Student: Which surface of the target, the Actinomycetota UPF0102 protein E6G48_01205, does this nanobody cover?

Target: MSEARQRLGRAAEALVADSLERRGMRIVARNARTSAVRGEIDLIALDGRALVFVEVKALRAGSVSGPERPAIAVGHRKRQRLRLLALAWLRDHDGSLPPHGALRFDVVGLRLDPGGRAIEWEHLREAC

Starting nanobody: EVQLVESGGGLVQAGGSLRLSCVASGIGVIFEYAAWYRQPPGNERDWVATIFPRSTNYADSVKGRFTVSRDNAKNTLYLQMNSLEPEDTATYYCWDYIRAIWGQGTLVTVSS

Predicted structure:
């Protein structure tokens, strides 16, 4: 049960990372942990001079529960948590951060078919 | 509910100085990760400066002329702007990364 959800999440994160790179962003970290806050940041990337913290949400095709759109499953509480994790990560990496000027918080939601293909894809820039 | 209110904008001659303030309303509000942005007339909003707990960063176009700072006792973020140039004309906004909120903006006009 939870293994299948973990595989879904990892597959989605890989698809998102590939997509971001094709769009010219550079992946800085994946599944990044922090010392002060429990949890992980799915992806951290540079988009020009913006340091972008990305939450990835994936749902299975044919799911009868949960929201119609995967991206809206990342509610206010989860977006607040992403900001707290990002803050902790920045504190852990103070002095070793890549060149950047601005911070950005994005959500990418997707729905995957049984073959692992994205049949829905939504990227909400500055979603948090 | 937290609101950010910028002030200190106005008309100034080239070579002049202005200090912008951004006051956060609300109980226990502290600027920890914050920034100034500006939107020149007819253009997109551009990053100006960022202040983190232990560092500050500036856009190349303002480095050496602008200084971001904060006063935690007053819940206020500042932008000191010196040696102003006509291309600095813009509406200036403060931004709170933690709360994901913008201020209303304050207009700075630099005349030659």
């Amino acid at each position: 049960m939870s293994e299948a959800r973990q595989r879904l999440g990892r597959a989605a994160e890989a698809l998102v990372a590939d997509s971001l790179e094709r769009r010219g962003m550079r992946i800085v970290a994946r599944n990044a942990r922090t010392s002060a806050v429990r949890g992980e940041i799915d992806l951290i990337a540079l988009d020009g001079r913006a340091l972008v913290f990305v939450e990835v949400k994936a749902l299975r095709a044919g799911s009868v529960s949960g929201p119609e759109r995967p991206a809206i499953a990342v509610g206010h509480r989860k977006r607040q948590r992403l900001r707290l994790l990002a803050l902790a990560w920045l504190r852990d990496h103070d002095g070793s951060l890549p060149p950047h000027g601005a911070l950005r918080f994005d959500v990418v939601g997707l729905r995957l078919d049984p073959g692992g293909r994205a049949i829905e894809w939504e990227h909400l820039r500055e979603a948090c | 509910e937290v609101q950010l209110v910028e002030s200190g904008g106005g008309l100034v001659q080239a070579g002049g100085s202005l200090r912008l303030s951004c006051v956060a309303s609300g109980i226990g509000v502290i600027f920890e990760y914050a920034a100034w942005y500006r939107q020149p007339p007819g253009n997109e909003r551009d990053w100006v400066a960022t202040i983190f707990p232990r560092s500050t960063n500036y856009a190349d176009s303002v480095k050496g002329r602008f200084t971001v700072s904060r006063d935690n006792a007053k819940n206020t973020l500042y932008l000191q702007m010196n040696s102003l140039e006509p291309e600095d004309t813009a509406t200036y906004y403060c931004w709170d990364y933690i709360r994901a909120i913008w201020g209303q903006g304050t207009l700075v006009t630099v005349s030659s």

Tutor: It covers a helix bearing Arg83, Leu87, Leu90, Arg91 and Asp94, and a neighbouring loop and strand around Gly101 and Leu103. Numbering is sequential along each chain, with no antibody scheme. All structures and binding changes here are computed, not measured.

Student: What's the binding verdict on the nanobody substitutions Tyr33Trp + Arg99Leu?

Tutor: Unfavorable: weaker predicted binding. Tyr33 in CDR1 rests on target Leu87 and Leu90, while Arg99 in CDR3 has no steady partner. The candidate has no reliable pose, so crowding by tryptophan is only a guess.

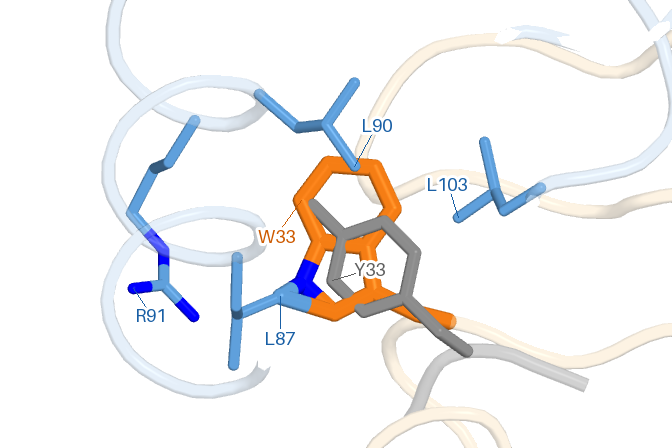
Tyr33Trp near target Leu87 and Leu90, with the old side chain gray, the new orange and target residues blue. These views use one predicted model apiece and draw its polar contacts as dashes; the description keeps to bonds found in a majority of the models.

Student: How would you categorise Asn57Lys + Tyr97Trp?

Tutor: Affinity-enhancing in the prediction, so it becomes the working design. In CDR3, Tyr97 engaged only target Leu103; tryptophan reaches Phe53, Arg83, Leu87 and Phe105 too, plausibly filling a largely hydrophobic pocket. Lys57 in CDR2 meets target Gly101 and may contribute.

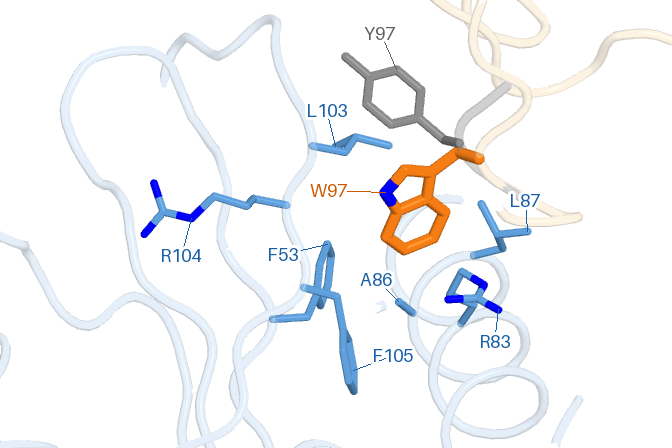
Tyr97Trp among target Phe53, Arg83, Leu87, Leu103 and Phe105.

Student: Is Tyr33Glu + Tyr58Phe deleterious to binding?

Tutor: Yes, severely, by prediction, leaving no dependable pose. Binder Tyr58 only grazed target Arg49, so I suspect the charge that Glu33 brings to the target's leucines.

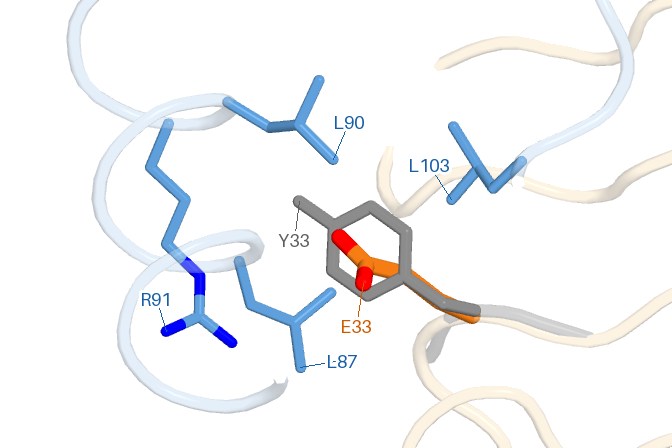
Tyr33Glu, overlaid on the earlier pose, near target Leu87 and Leu90.

Student: Should Pro53Arg + Tyr58Phe be considered a gain-of-binding variant?

Tutor: Yes, it gains predicted binding, and both substitutions stay. Pro53 in CDR2 had no steady contact, whereas arginine forms a salt bridge with target Asp94. Binder Phe58 still just brushes target Arg49. The bridge may help, but neither substitution is tested alone.

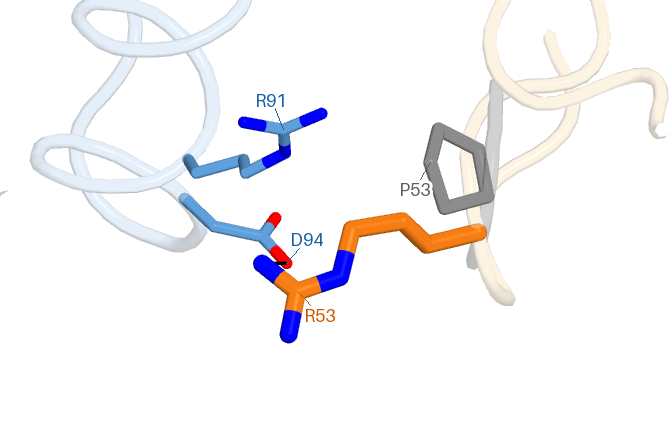
Pro53Arg beside target Arg91 and Asp94.

Student: What's the verdict on Trp97Tyr + Ala100Glu?

Tutor: Unfavorable: far weaker modelled binding, with no trustworthy pose. Binder Ala100 lay against target Arg83. Glutamate might pair with that arginine, but any benefit could be outweighed by shrinking the ring at binder position 97.

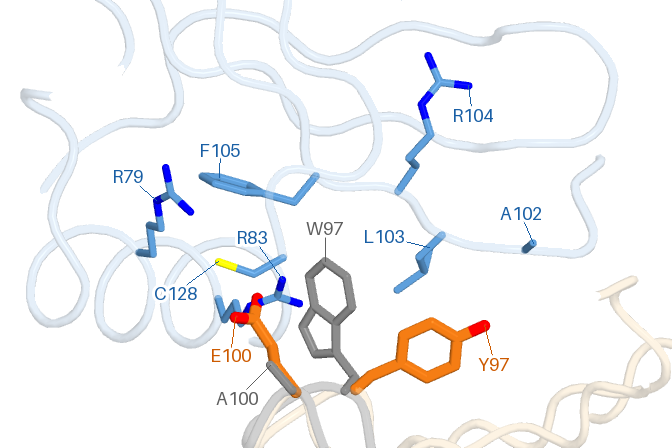
Trp97Tyr + Ala100Glu, overlaid on the earlier pose, near target Arg83 and Leu103.

Student: Which category fits Thr50Gly + Arg53Lys?

Tutor: Strongly affinity-reducing, as computed. Thr50 in CDR2 hydrogen-bonded to the target's Gly101 backbone, and binder Arg53 paired with target Asp94. Glycine lacks the hydroxyl, and lysine keeps the charge with less reach. Either could matter, and the candidate's placement is uncertain.

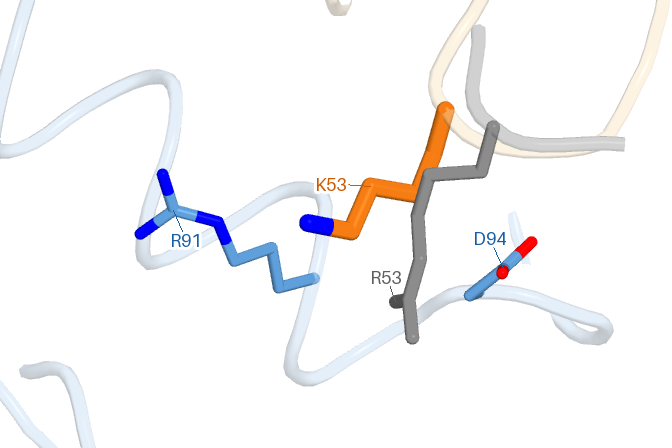
Arg53Lys, overlaid on the earlier pose, near target Arg91 and Asp94.

Student: Is Ile30Val deleterious?

Tutor: No, it is predicted to be about neutral. Neither side chain at this CDR1 position makes lasting contact with the target. The working design keeps isoleucine.

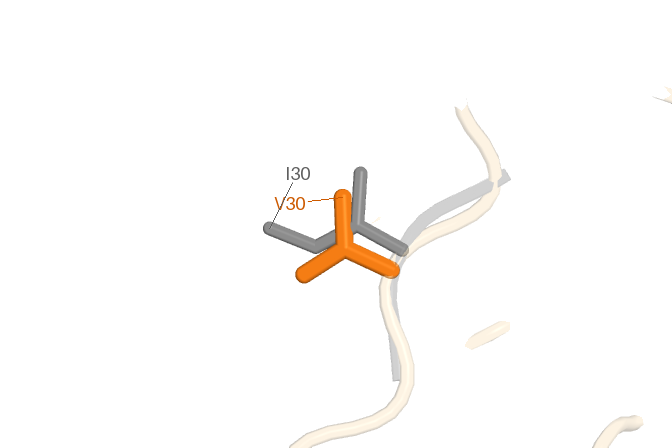
Ile30Val, with no target residue close enough to draw.

Student: Does Tyr33Arg + Arg53Met gain binding?

Tutor: No, it is expected to lose a great deal, and no convincing pose emerges. Arginine would bring charge to target Leu90 and Leu103, where tyrosine sat, and methionine cannot keep the salt bridge to target Asp94.

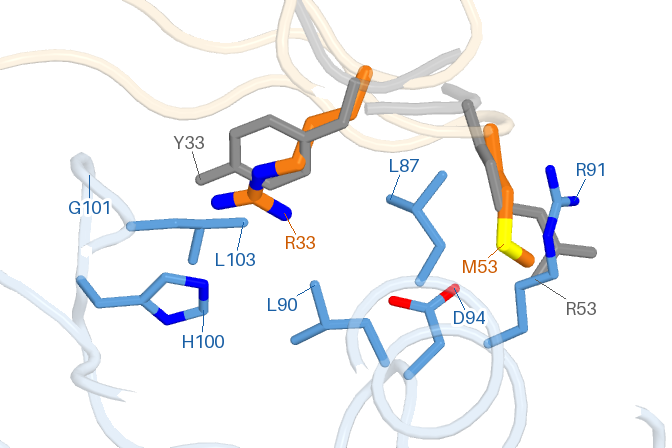
Tyr33Arg + Arg53Met near target Leu90, Asp94 and Leu103.

Student: And the verdict on Trp97Tyr alone?

Tutor: Unfavorable: much weaker predicted binding, with no settled pose. This isolates the tryptophan, which here touches target Phe53, Arg83, Ala86, Leu103 and Arg104 and hydrogen-bonds to the Arg83 backbone. Tyrosine presumably cannot reproduce that fit.

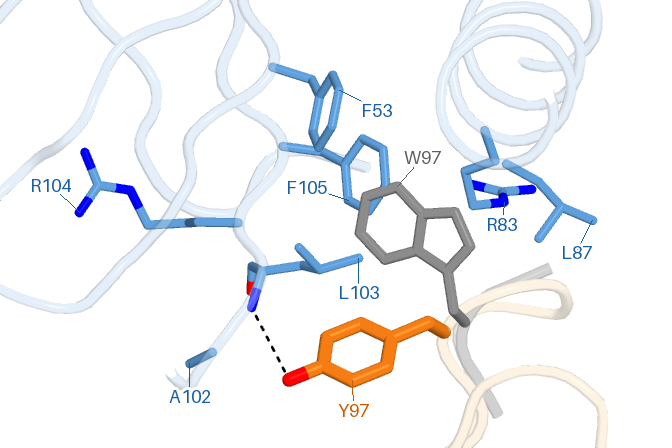
Trp97Tyr among target Phe53, Arg83, Leu103 and Arg104.

Student: How do you categorise Tyr33Trp + Phe52Ile?

Tutor: Sharply affinity-reducing in the model, which cannot place it reliably. Phe52 in CDR2 lay on target Leu90 and Arg91, and binder Tyr33 shared Leu90. Both replacements are hydrophobic, suggesting that shape matters too.

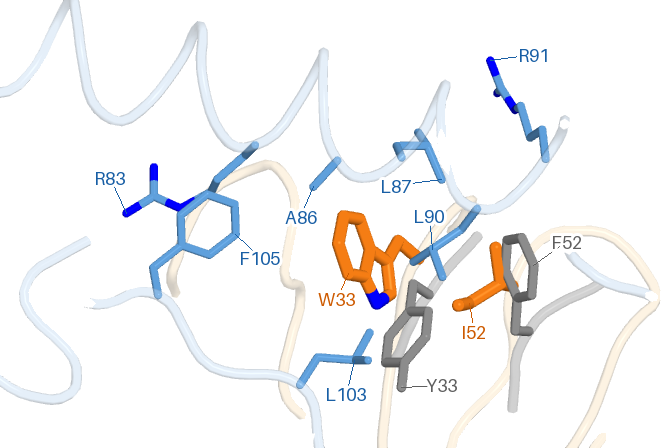
Tyr33Trp + Phe52Ile near target Leu87, Leu90, Arg91 and Leu103.

Student: Is Thr50Gly deleterious by itself?

Tutor: Yes, highly so, in the prediction. The hydrogen bond to target Gly101 disappears, the pose shifts, and binder framework residue Trp47 loses target Gly101 and Ala102. Binder Phe52 moves onto those residues, apparently without compensating. Threonine seems to hold the nanobody in register.

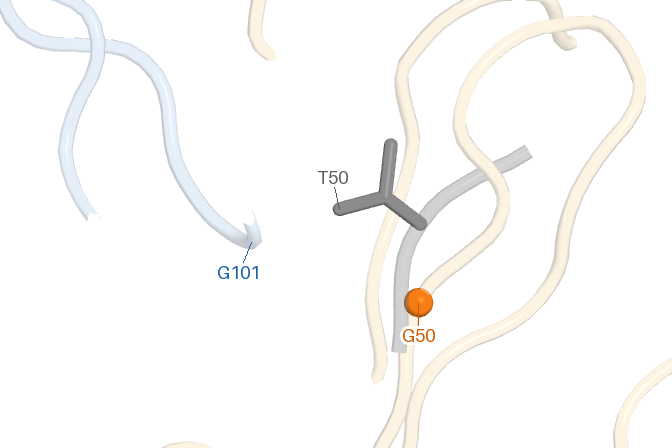
Thr50Gly beside target Gly101.

Student: Should Glu32Tyr + Phe52Tyr count as gaining binding?

Tutor: No, computed binding falls steeply, without a credible pose. Glu32 in CDR1 gives up its salt bridge to target Arg91, and binder position 52 adds a hydroxyl near target Leu90, where burying it may be costly. The pair doesn't separate these effects.

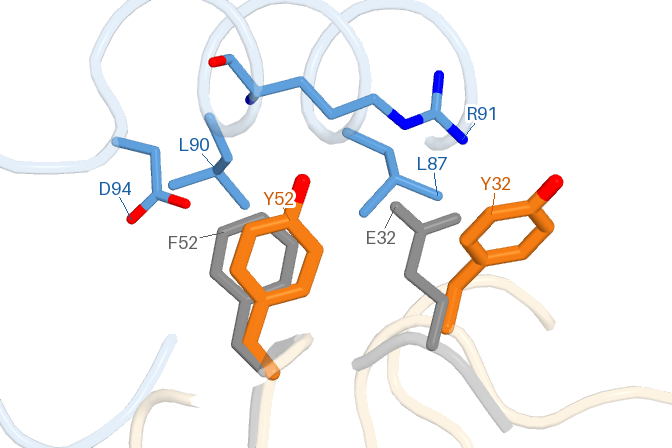
Glu32Tyr + Phe52Tyr, overlaid on the earlier pose, near target Leu90 and Arg91.

Student: What's the verdict on Glu32Arg?

Tutor: Favorable: stronger predicted binding, and it joins the working design. The bridge to target Arg91 is evidently dispensable, yet arginine only skims target Leu84 and Leu87, so its own contacts don't explain the gain. The benefit may be indirect: binder Tyr33 gains a hydrogen bond to the target's Gly101 backbone, and binder Lys57 takes over target Asp94 from binder Arg53, which now sits near the like-charged target Arg91.

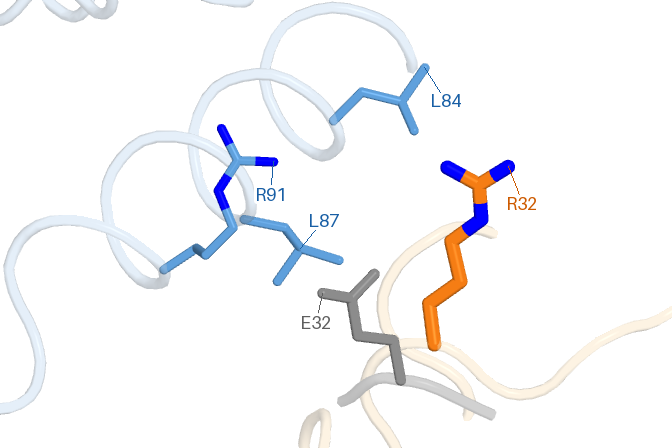
Glu32Arg near target Leu84, Leu87 and Arg91.

Student: Where would you class Trp97Phe?

Tutor: As affinity-reducing, by prediction. Phenylalanine still contacts target Arg83, Leu87 and Leu103 and adds Ala86, but loses Phe53, Arg104 and Phe105. It also lacks the ring NH that bonds to the Arg83 backbone. Both size and that donor probably count.

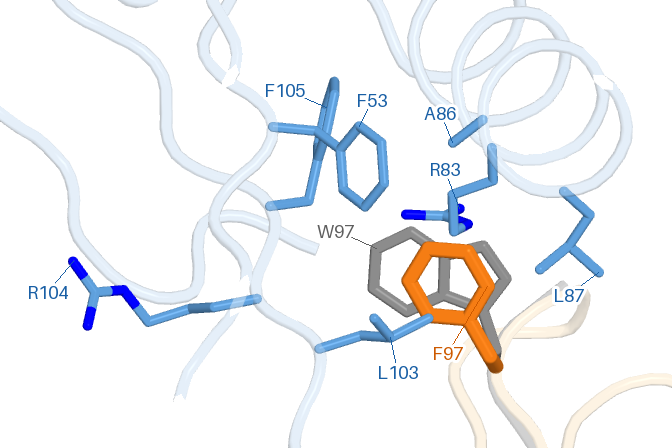
Trp97Phe among target Phe53, Arg83, Leu103 and Phe105.

Student: Is Trp97Phe + Ile98Leu deleterious?

Tutor: Yes, modelled binding weakens. Phenylalanine again reaches less of the pocket. In CDR3, Leu98 keeps isoleucine's contacts with target Leu84 and Leu87 but loses Arg83 and a backbone hydrogen bond to Gln80, offering no rescue.

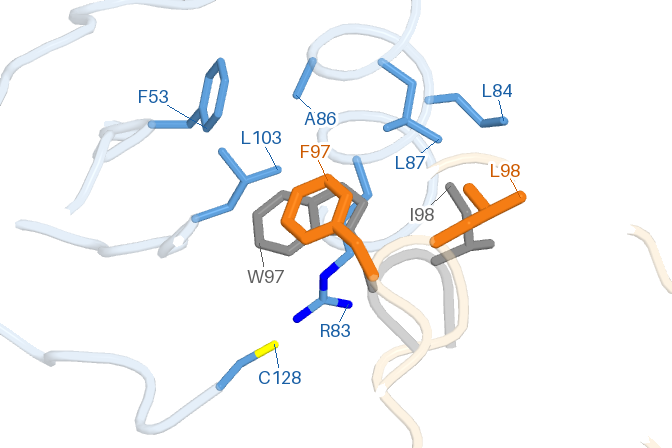
Trp97Phe + Ile98Leu near target Arg83, Leu84, Leu87 and Leu103.

Student: Is Tyr33Phe + Ile98Thr a gain-of-binding variant?

Tutor: No, a large loss is predicted, and the pose is unresolved. Phenylalanine lacks the hydroxyl for bonding to target Gly101, while threonine offers target Leu84 and Leu87 a smaller, more polar partner. Either might be responsible.

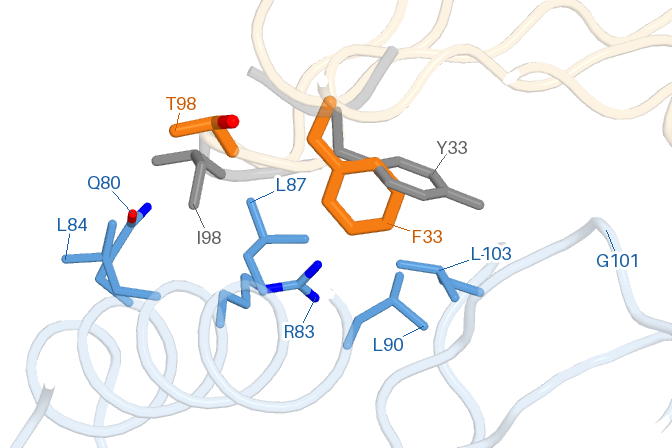
Tyr33Phe + Ile98Thr, overlaid on the earlier pose, near target Leu84, Leu87 and Gly101.

Student: What's the verdict on Trp97Val + Ile98Glu?

Tutor: Unfavorable: far weaker expected binding, with no reliable placement. Valine would probably leave much of the tryptophan's pocket empty, and glutamate would put a charge where isoleucine met target Leu84 and Leu87.

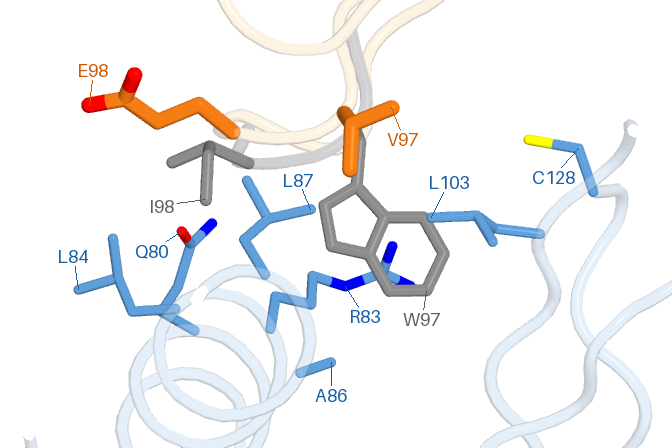
Trp97Val + Ile98Glu, overlaid on the earlier pose, near target Arg83, Leu84 and Leu87.

Student: Which design comes out best?

Tutor: The one carrying Glu32Arg + Pro53Arg + Asn57Lys + Tyr58Phe + Tyr97Trp. It is predicted to bind far better than the start, though its modelled interface is only moderately certain.

Final nanobody: EVQLVESGGGLVQAGGSLRLSCVASGIGVIFRYAAWYRQPPGNERDWVATIFRRSTKFADSVKGRFTVSRDNAKNTLYLQMNSLEPEDTATYYCWDWIRAIWGQGTLVTVSS

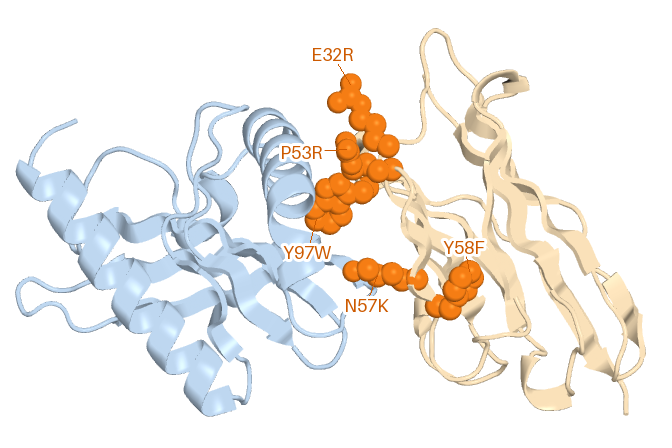
The final complex, with the target pale blue, the binder pale orange and side chains that differ from the start as orange spheres.

Student: So what does this target want from a binder?

Tutor: The predictions favor tryptophan at binder position 97, between the target's helix and strand, and threonine at 50, bonding to the target's Gly101 backbone. Single substitutions support both, as well as arginine over glutamate at 32. Paired substitutions suggest, less firmly, keeping binder Tyr33, Phe52 and Ile98 against the helix's leucines, and offering target Asp94 a positive side chain from binder position 53 or 57. The predictions argue against smaller side chains at 97, glycine at 50, and probably extra bulk at 33 or charge at 33 or 98.